Designing a nanobody against a HicA family toxin

The target is a HicA family toxin from a type II toxin-antitoxin system. The site lies mainly on its beta strands and neighbouring loops, where basic side chains surround a nonpolar patch.

Target sequence: MRRKKYTKIPAISGKKLIRLLKKDGWNRARNTSDGMCLKKKVGNRIRVTYIDNTSKSLPIGTLMAILSDKQTGLGKKGLLELINRYGL

Starting nanobody: QVQLAETGGGLVQPGGARTLSCAASESLSNLAAFGWYRQAPGKPRELVAEIDDDGTTAYGDSLKGRFTISRDNAANTVNLQMNNLAPEDTALYYCNAPKISYGEYLEYWGQGTQVTVSS

Here is the predicted structure of the unmutated complex.
Amino acid sequence: MRRKKYTKIPAISGKKLIRLLKKDGWNRARNTSDGMCLKKKVGNRIRVTYIDNTSKSLPIGTLMAILSDKQTGLGKKGLLELINRYGL
Amino acid sequence: QVQLAETGGGLVQPGGARTLSCAASESLSNLAAFGWYRQAPGKPRELVAEIDDDGTTAYGDSLKGRFTISRDNAANTVNLQMNNLAPEDTALYYCNAPKISYGEYLEYWGQGTQVTVSS
């Protein structure tokens, strides 16, 4: 079955975003009880984010904060690349 | 609320060494990462070093080899060992810890400790 290629960010749930980030080498911070805090060494940074483990679509403001330079640093482009590489 | 307190600053001669400590009001083992940043007058704040809960470290580009970040879980501090200091290392040094609270990303910063390297 051919994988859909996205040119715009689709609605995405916290559970799906967590799955994408884990495939991209993000790991759960070992000292969190709920597994929603993820970390990754990216260049000269240790980046940290929090993603609510929900099946509901994330609000756009929450998603943009997760993608921002303060958290993952992925931006819209980075998230699109993950979606197209790993699938929703 | 996480409170962070830096100590260990002061006046240092060029080529000298100094250890900065950051004490946290919460156990370090409950936080995902820590960072040391610095800001010289008239310059933007820049990353010095970071360390995660597993001990993985990251350093600013020009600081590798001279600076070492470490965790001391028994003392509940994150330390920055600085060696071979030069006048360009003069800055206010801050520690930083992101705290992630259910649905929110929050950052906590210390007040800073001044390191001055005499010319």

Numbering is sequential along each chain, with no antibody scheme. Every structure and binding outcome here is computed, and none is measured. Each mutant is compared with the parent sequence, meaning the best design so far. Residues belong to the binder unless assigned to the target.

1. E50D/D54S on the target: probably a wash. In CDR2, the shorter D50 keeps the hydrogen bond to the backbone of target I46 but loses the salt bridge to target R45. S54 trades salt bridges with target R30 and K39 for a hydrogen bond to that lysine. These charge pairs appear dispensable.

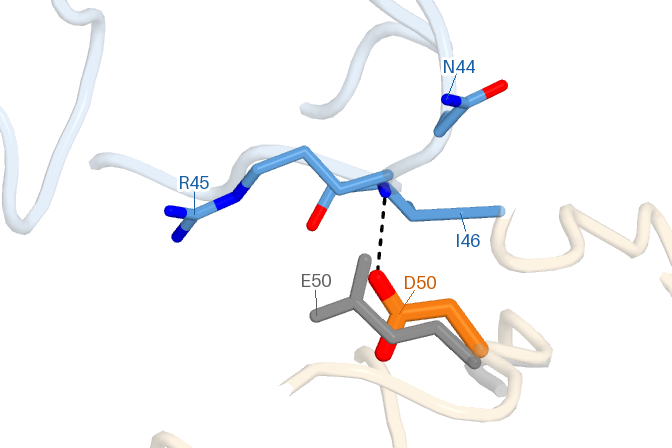
E50D beside target N44, R45 and I46, with the old side chain gray, the new one orange and target residues blue. These views use one predicted model apiece and draw its polar contacts as dashes; the discussion ignores those that don't recur across predictions.

2. Following A33P/Y105R, predicted binding is greatly reduced. In the parent, A33 of CDR1 grazes target I46 and V48, while Y105 of CDR3 rests on target Q71 and hydrogen-bonds to the backbone of target K70. The mutant has no reliable placement. Proline may distort the backbone at 33, though neither mutation is isolated.

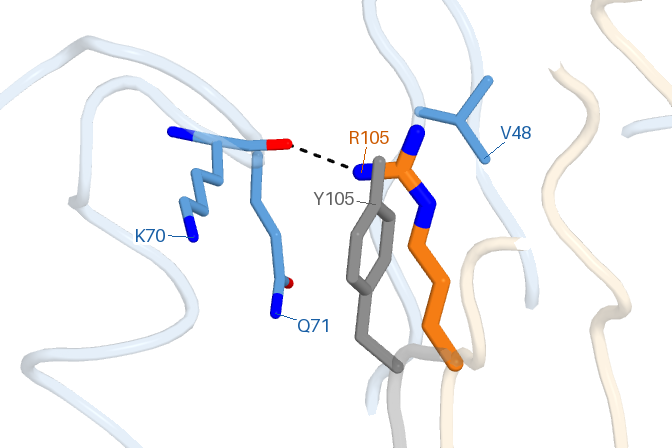
Y105R near target V48, K70 and Q71.

3. The binder is altered by N30P/D53Y, and its modelled grip loosens sharply. N30 in CDR1 only brushes target N31, but D53 in CDR2 bonds to the backbone of target R30 and pairs with target K39. No dependable complex emerges. An aromatic ring may crowd this polar spot, or proline may strain CDR1.

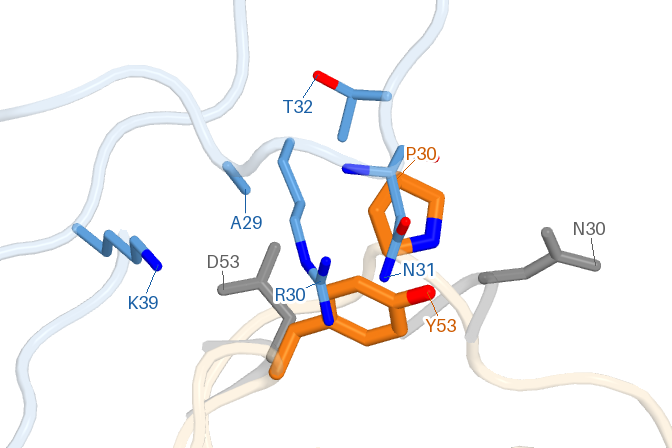
D53Y and N30P, laid onto the parent's pose, near target A29, R30, N31 and K39.

4. In silico, the N30D/E50W mutant's affinity declines relative to the parent. Its position on the target is uncertain. N30 contributes little contact, whereas E50 fits against target R45 and I46, so the bulky tryptophan is the likelier culprit.

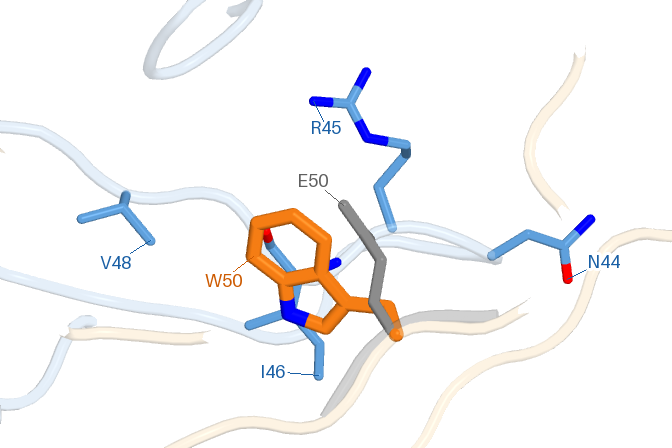
E50W, laid onto the parent's pose, near target N44, R45, I46 and V48.

5. L28I/N30V on the target: probably no real change. Neither leucine nor isoleucine at 28 makes lasting contact, and V30 skims target N31 as the asparagine does. This stretch of CDR1 seems peripheral to the interface.

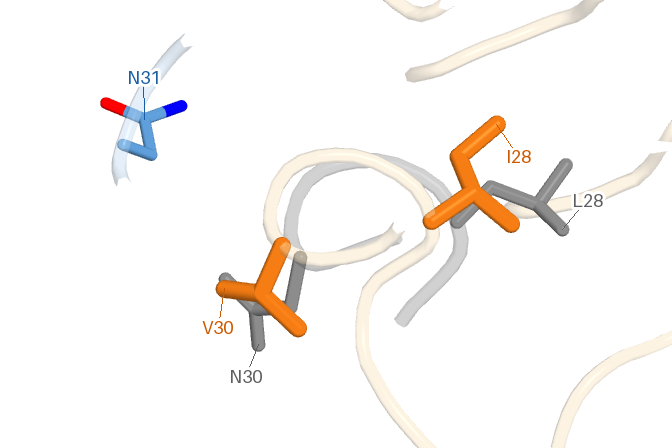
N30V and L28I with target N31.

6. Following A58M/Y59N, computed binding falls steeply. In CDR2, the small A58 lies against target N44, R45 and I46, while Y59 scarcely reaches target N44. The mutant cannot be placed with confidence. Methionine may need too much room, or the tyrosine may support the nanobody's own structure.

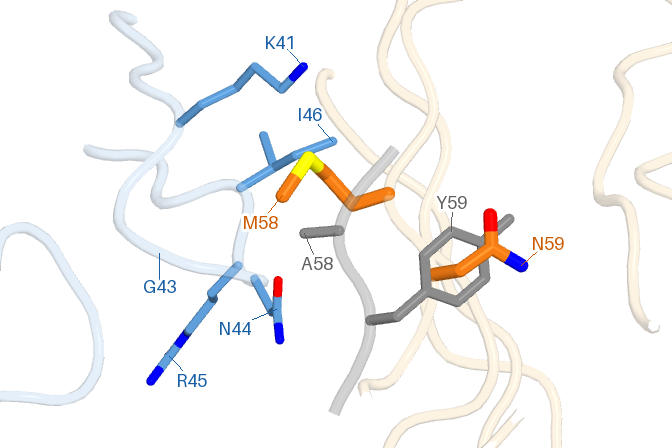
A58M and Y59N near target K41, N44, R45 and I46.

7. The binder is altered by I51Y/Y105D, and its predicted hold becomes much weaker. No trustworthy pose results. I51 in CDR2 hardly meets target I46 and typically points into a nanobody's core, which tyrosine could disrupt. Aspartate at 105 also removes the ring that rests on target Q71.

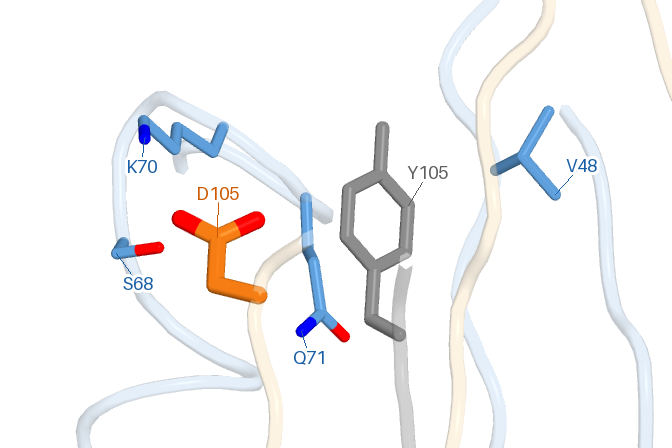
Y105D, laid onto the parent's pose, near target V48, S68, K70 and Q71.

8. In silico, the Y105V/E107P mutant's affinity is on par with the parent. V105 gives up the hydrogen bond to target K70 but sits against target T49 and Q71. P107, also in CDR3, loses only a faint touch on target K70. Tyrosine is apparently not required at 105.

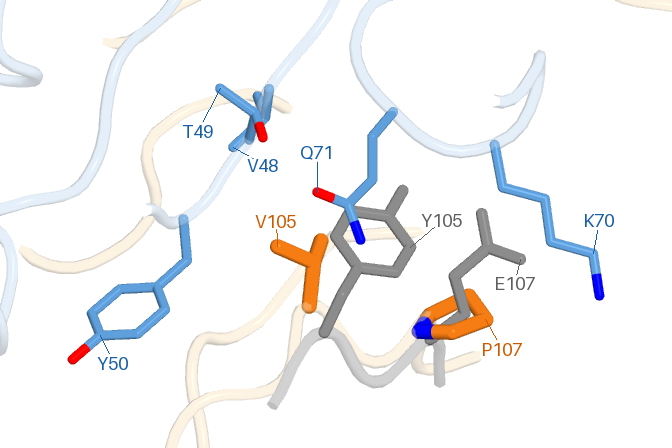
Y105V and E107P near target V48, T49, Y50, K70 and Q71.

9. D53F/Y105R on the target: probably a severe impairment. The binding mode is unresolved. Phenylalanine cannot reproduce the polar bonds of D53 to target R30 and K39, and arginine replaces the ring beside target Q71. A second poor result with an aromatic at 53 suggests that position dislikes bulk, though the partner mutations cloud the inference.

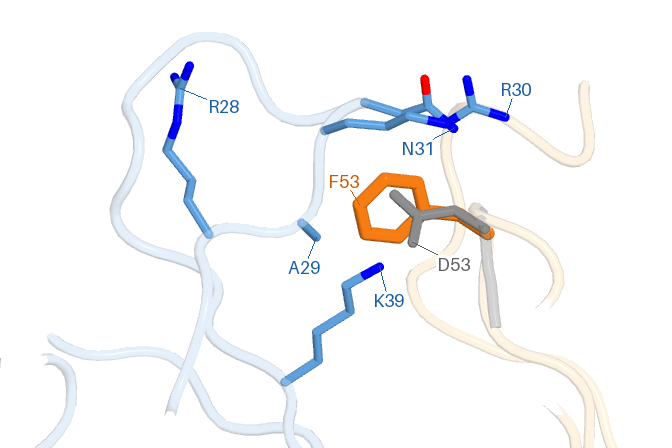
D53F, laid onto the parent's pose, near target A29, R30, N31 and K39.

10. Following A32M/D54W, modelled binding drops heavily. A32 in CDR1 contacts target V48, and D54 pairs with target R30 and K39. The mutant finds no convincing pose. Since serine is tolerated at 54, added bulk at either position is a better explanation than lost charge.

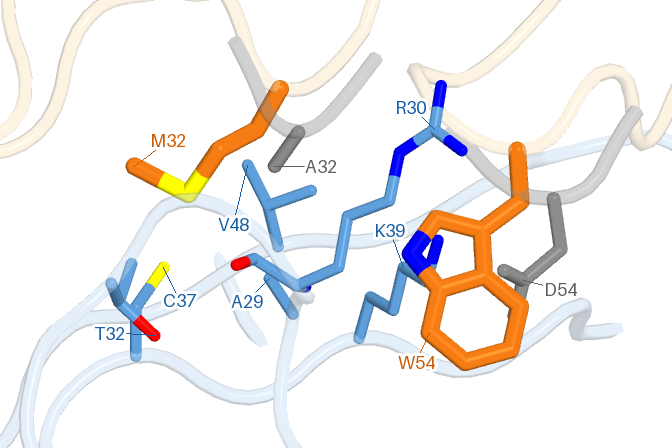
A32M and D54W near target A29, R30, C37, K39 and V48.

11. The binder is altered by A32V/E104R, and its predicted grip tightens. Valine keeps alanine's contact with target V48 and extends to target A29 and K39, plausibly filling a shallow hollow with its compact branch. Position 104 in CDR3 has no lasting contact either way, although its charge reversal could still matter. This mutant becomes the parent.

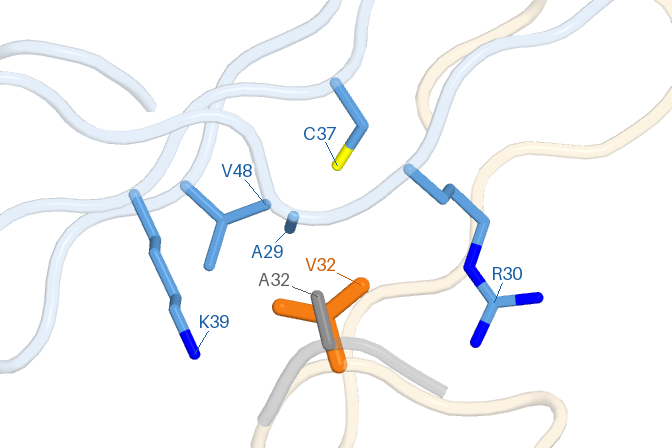
A32V among target A29, R30, C37, K39 and V48.

12. In silico, the Y59H/Y105H mutant's affinity falls below the parent's. H59 remains marginal to target N44. H105 keeps the bond to target K70 but leaves target V48, which Y105 reaches in this parent. E50 loses packing on target R45, while I100 and Y102 gain packing elsewhere. These mixed changes do not clearly explain the decline.

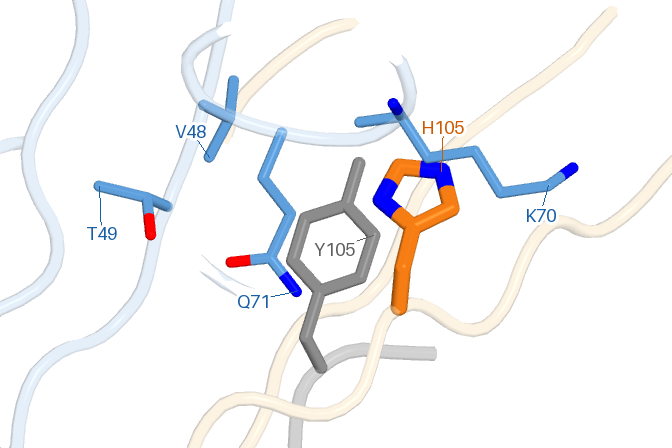
Y105H near target V48, T49, K70 and Q71.

13. S29W/D52N on the target: probably a major setback. No credible complex is obtained. S29 in CDR1 has no regular contact, but D52 in CDR2 lies against target I46 and forms a salt bridge with target K39. Asparagine keeps the shape without the charge, suggesting that the charge matters, unless the tryptophan is responsible.

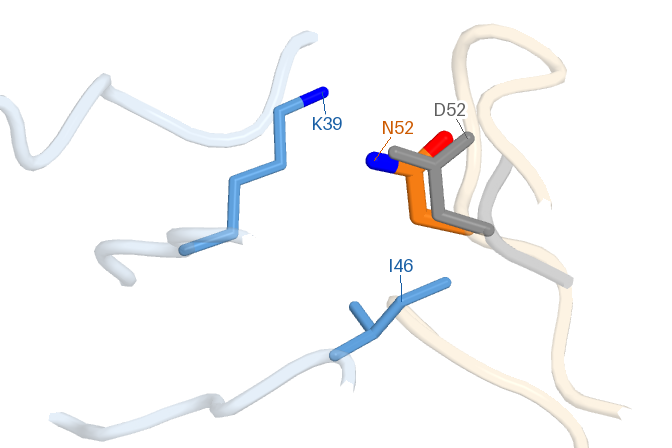
D52N beside target K39 and I46.

14. Following A58I/I100L, predicted binding is reduced. I58 adds contact with target K41 and I46, and L100 in CDR3 shifts from target C37 toward target V48, T49 and Q71. However, the hydrogen bonds from T57 to target K41 and from Y105 to target K70 disappear. The extra packing may come at the price of a poorer overall fit.

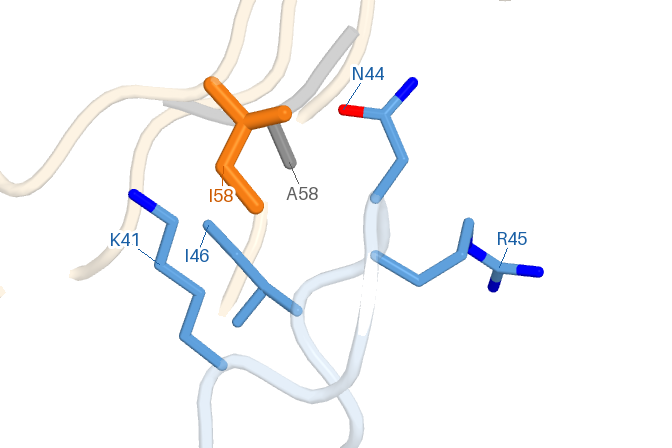
A58I among target K41, N44, R45 and I46.

15. The binder is altered by Y59S/P98E, and its computed grip slackens greatly. The pose is left in doubt. P98 in CDR3 rests on target V48, so glutamate would put a charge against a nonpolar surface and free the backbone. Losing Y59, despite its slight contact with target N44, may also contribute.

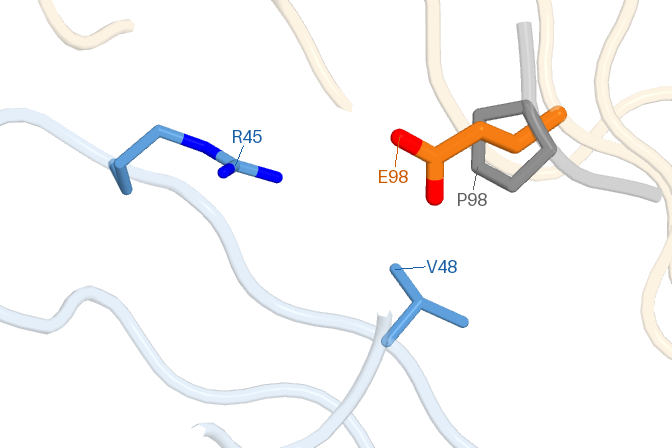
P98E near target R45 and V48.

16. In silico, the D52I/G103R mutant's affinity sinks far below the parent's. It has no well-defined placement. Isoleucine cannot pair with target K39, again pointing to the charge of D52. Arginine also replaces a flexible CDR3 glycine that just touches target Y50, so the cause remains uncertain.

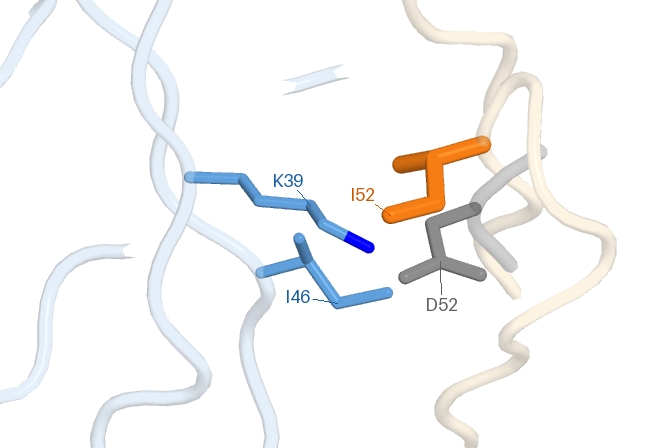
D52I beside target K39 and I46.

17. A33L/Y105R on the target: probable improvement. Leucine turns alanine's glancing contact into real packing on target I46 and V48, a natural match of nonpolar surfaces. R105 keeps the backbone bond to target K70, though it approaches the like charge of target R45. Y105R also appears in mutants 2 and 9, so their poor predictions likely owe more to their other mutations or to context. This mutant becomes the parent.

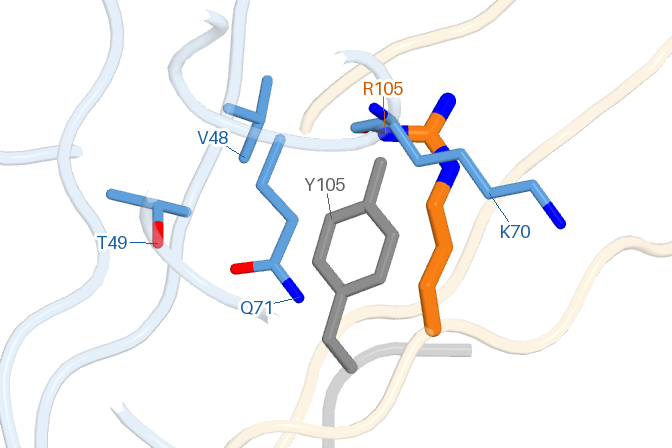
Y105R near target V48, T49, K70 and Q71.

18. Following S29T/V32R, modelled binding is sharply diminished. T29 loses a faint touch on target N31. R32 forms hydrogen bonds to the backbone of target R30 and N31 but abandons valine's packing on target A29 and V48. A long, positive side chain seems ill suited to this nonpolar hollow with basic neighbours.

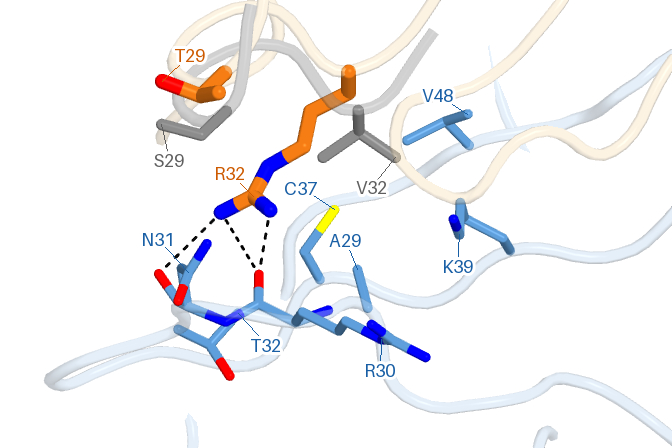
V32R and S29T near target A29, R30, N31, C37, K39 and V48.

19. The binder is altered by D53N/Y102S, and its predicted hold strengthens. N53 exchanges the salt bridge to target K39 for a hydrogen bond, and its backbone partner moves from target R30 to A29. S102 in CDR3 keeps contact with target Y50 and adds a hydrogen bond to target D52. Small polar groups appear to suit both places, though their contributions cannot be separated. Both mutations are kept.

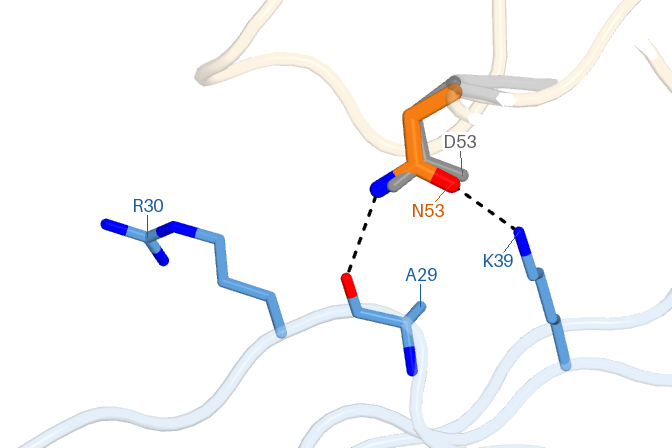
D53N beside target A29, R30 and K39.

Mutant 19 is the best design, carrying A32V/A33L/D53N/Y102S/E104R/Y105R. It is predicted to bind far better than the starting nanobody, with a confidently modelled interface.

Final sequence: QVQLAETGGGLVQPGGARTLSCAASESLSNLVLFGWYRQAPGKPRELVAEIDNDGTTAYGDSLKGRFTISRDNAANTVNLQMNNLAPEDTALYYCNAPKISSGRRLEYWGQGTQVTVSS

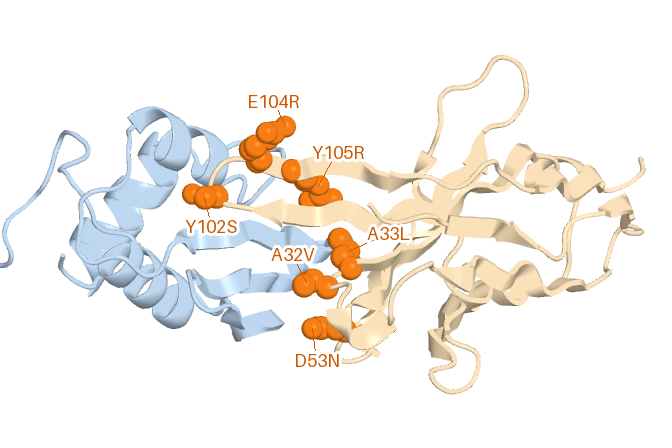
The final complex, with the target pale blue, the binder pale orange and side chains that differ from the start as orange spheres.

For this target, the predictions favor fitted nonpolar packing around target I46 and V48: valine at 32, leucine at 33, and the original P98 and I100. Around target K39, they favor an acidic D52 and a small polar residue at 53, which need not be charged. Along the target's K41 to I46 segment, they favor keeping an acid at 50, the backbone bond of T57 and a small A58. Serine at 102 suits target Y50 and D52, while the choice at 105 seems to depend on context.

The predictions argue against long side chains at 32, proline at 33, aromatics at 50, 53 or 54, enlarging A58 and neutralizing D52. Every mutant replacing Y59 also fares worse, despite that residue's minimal contact. Because all mutations come in pairs, each single-position preference remains an inference.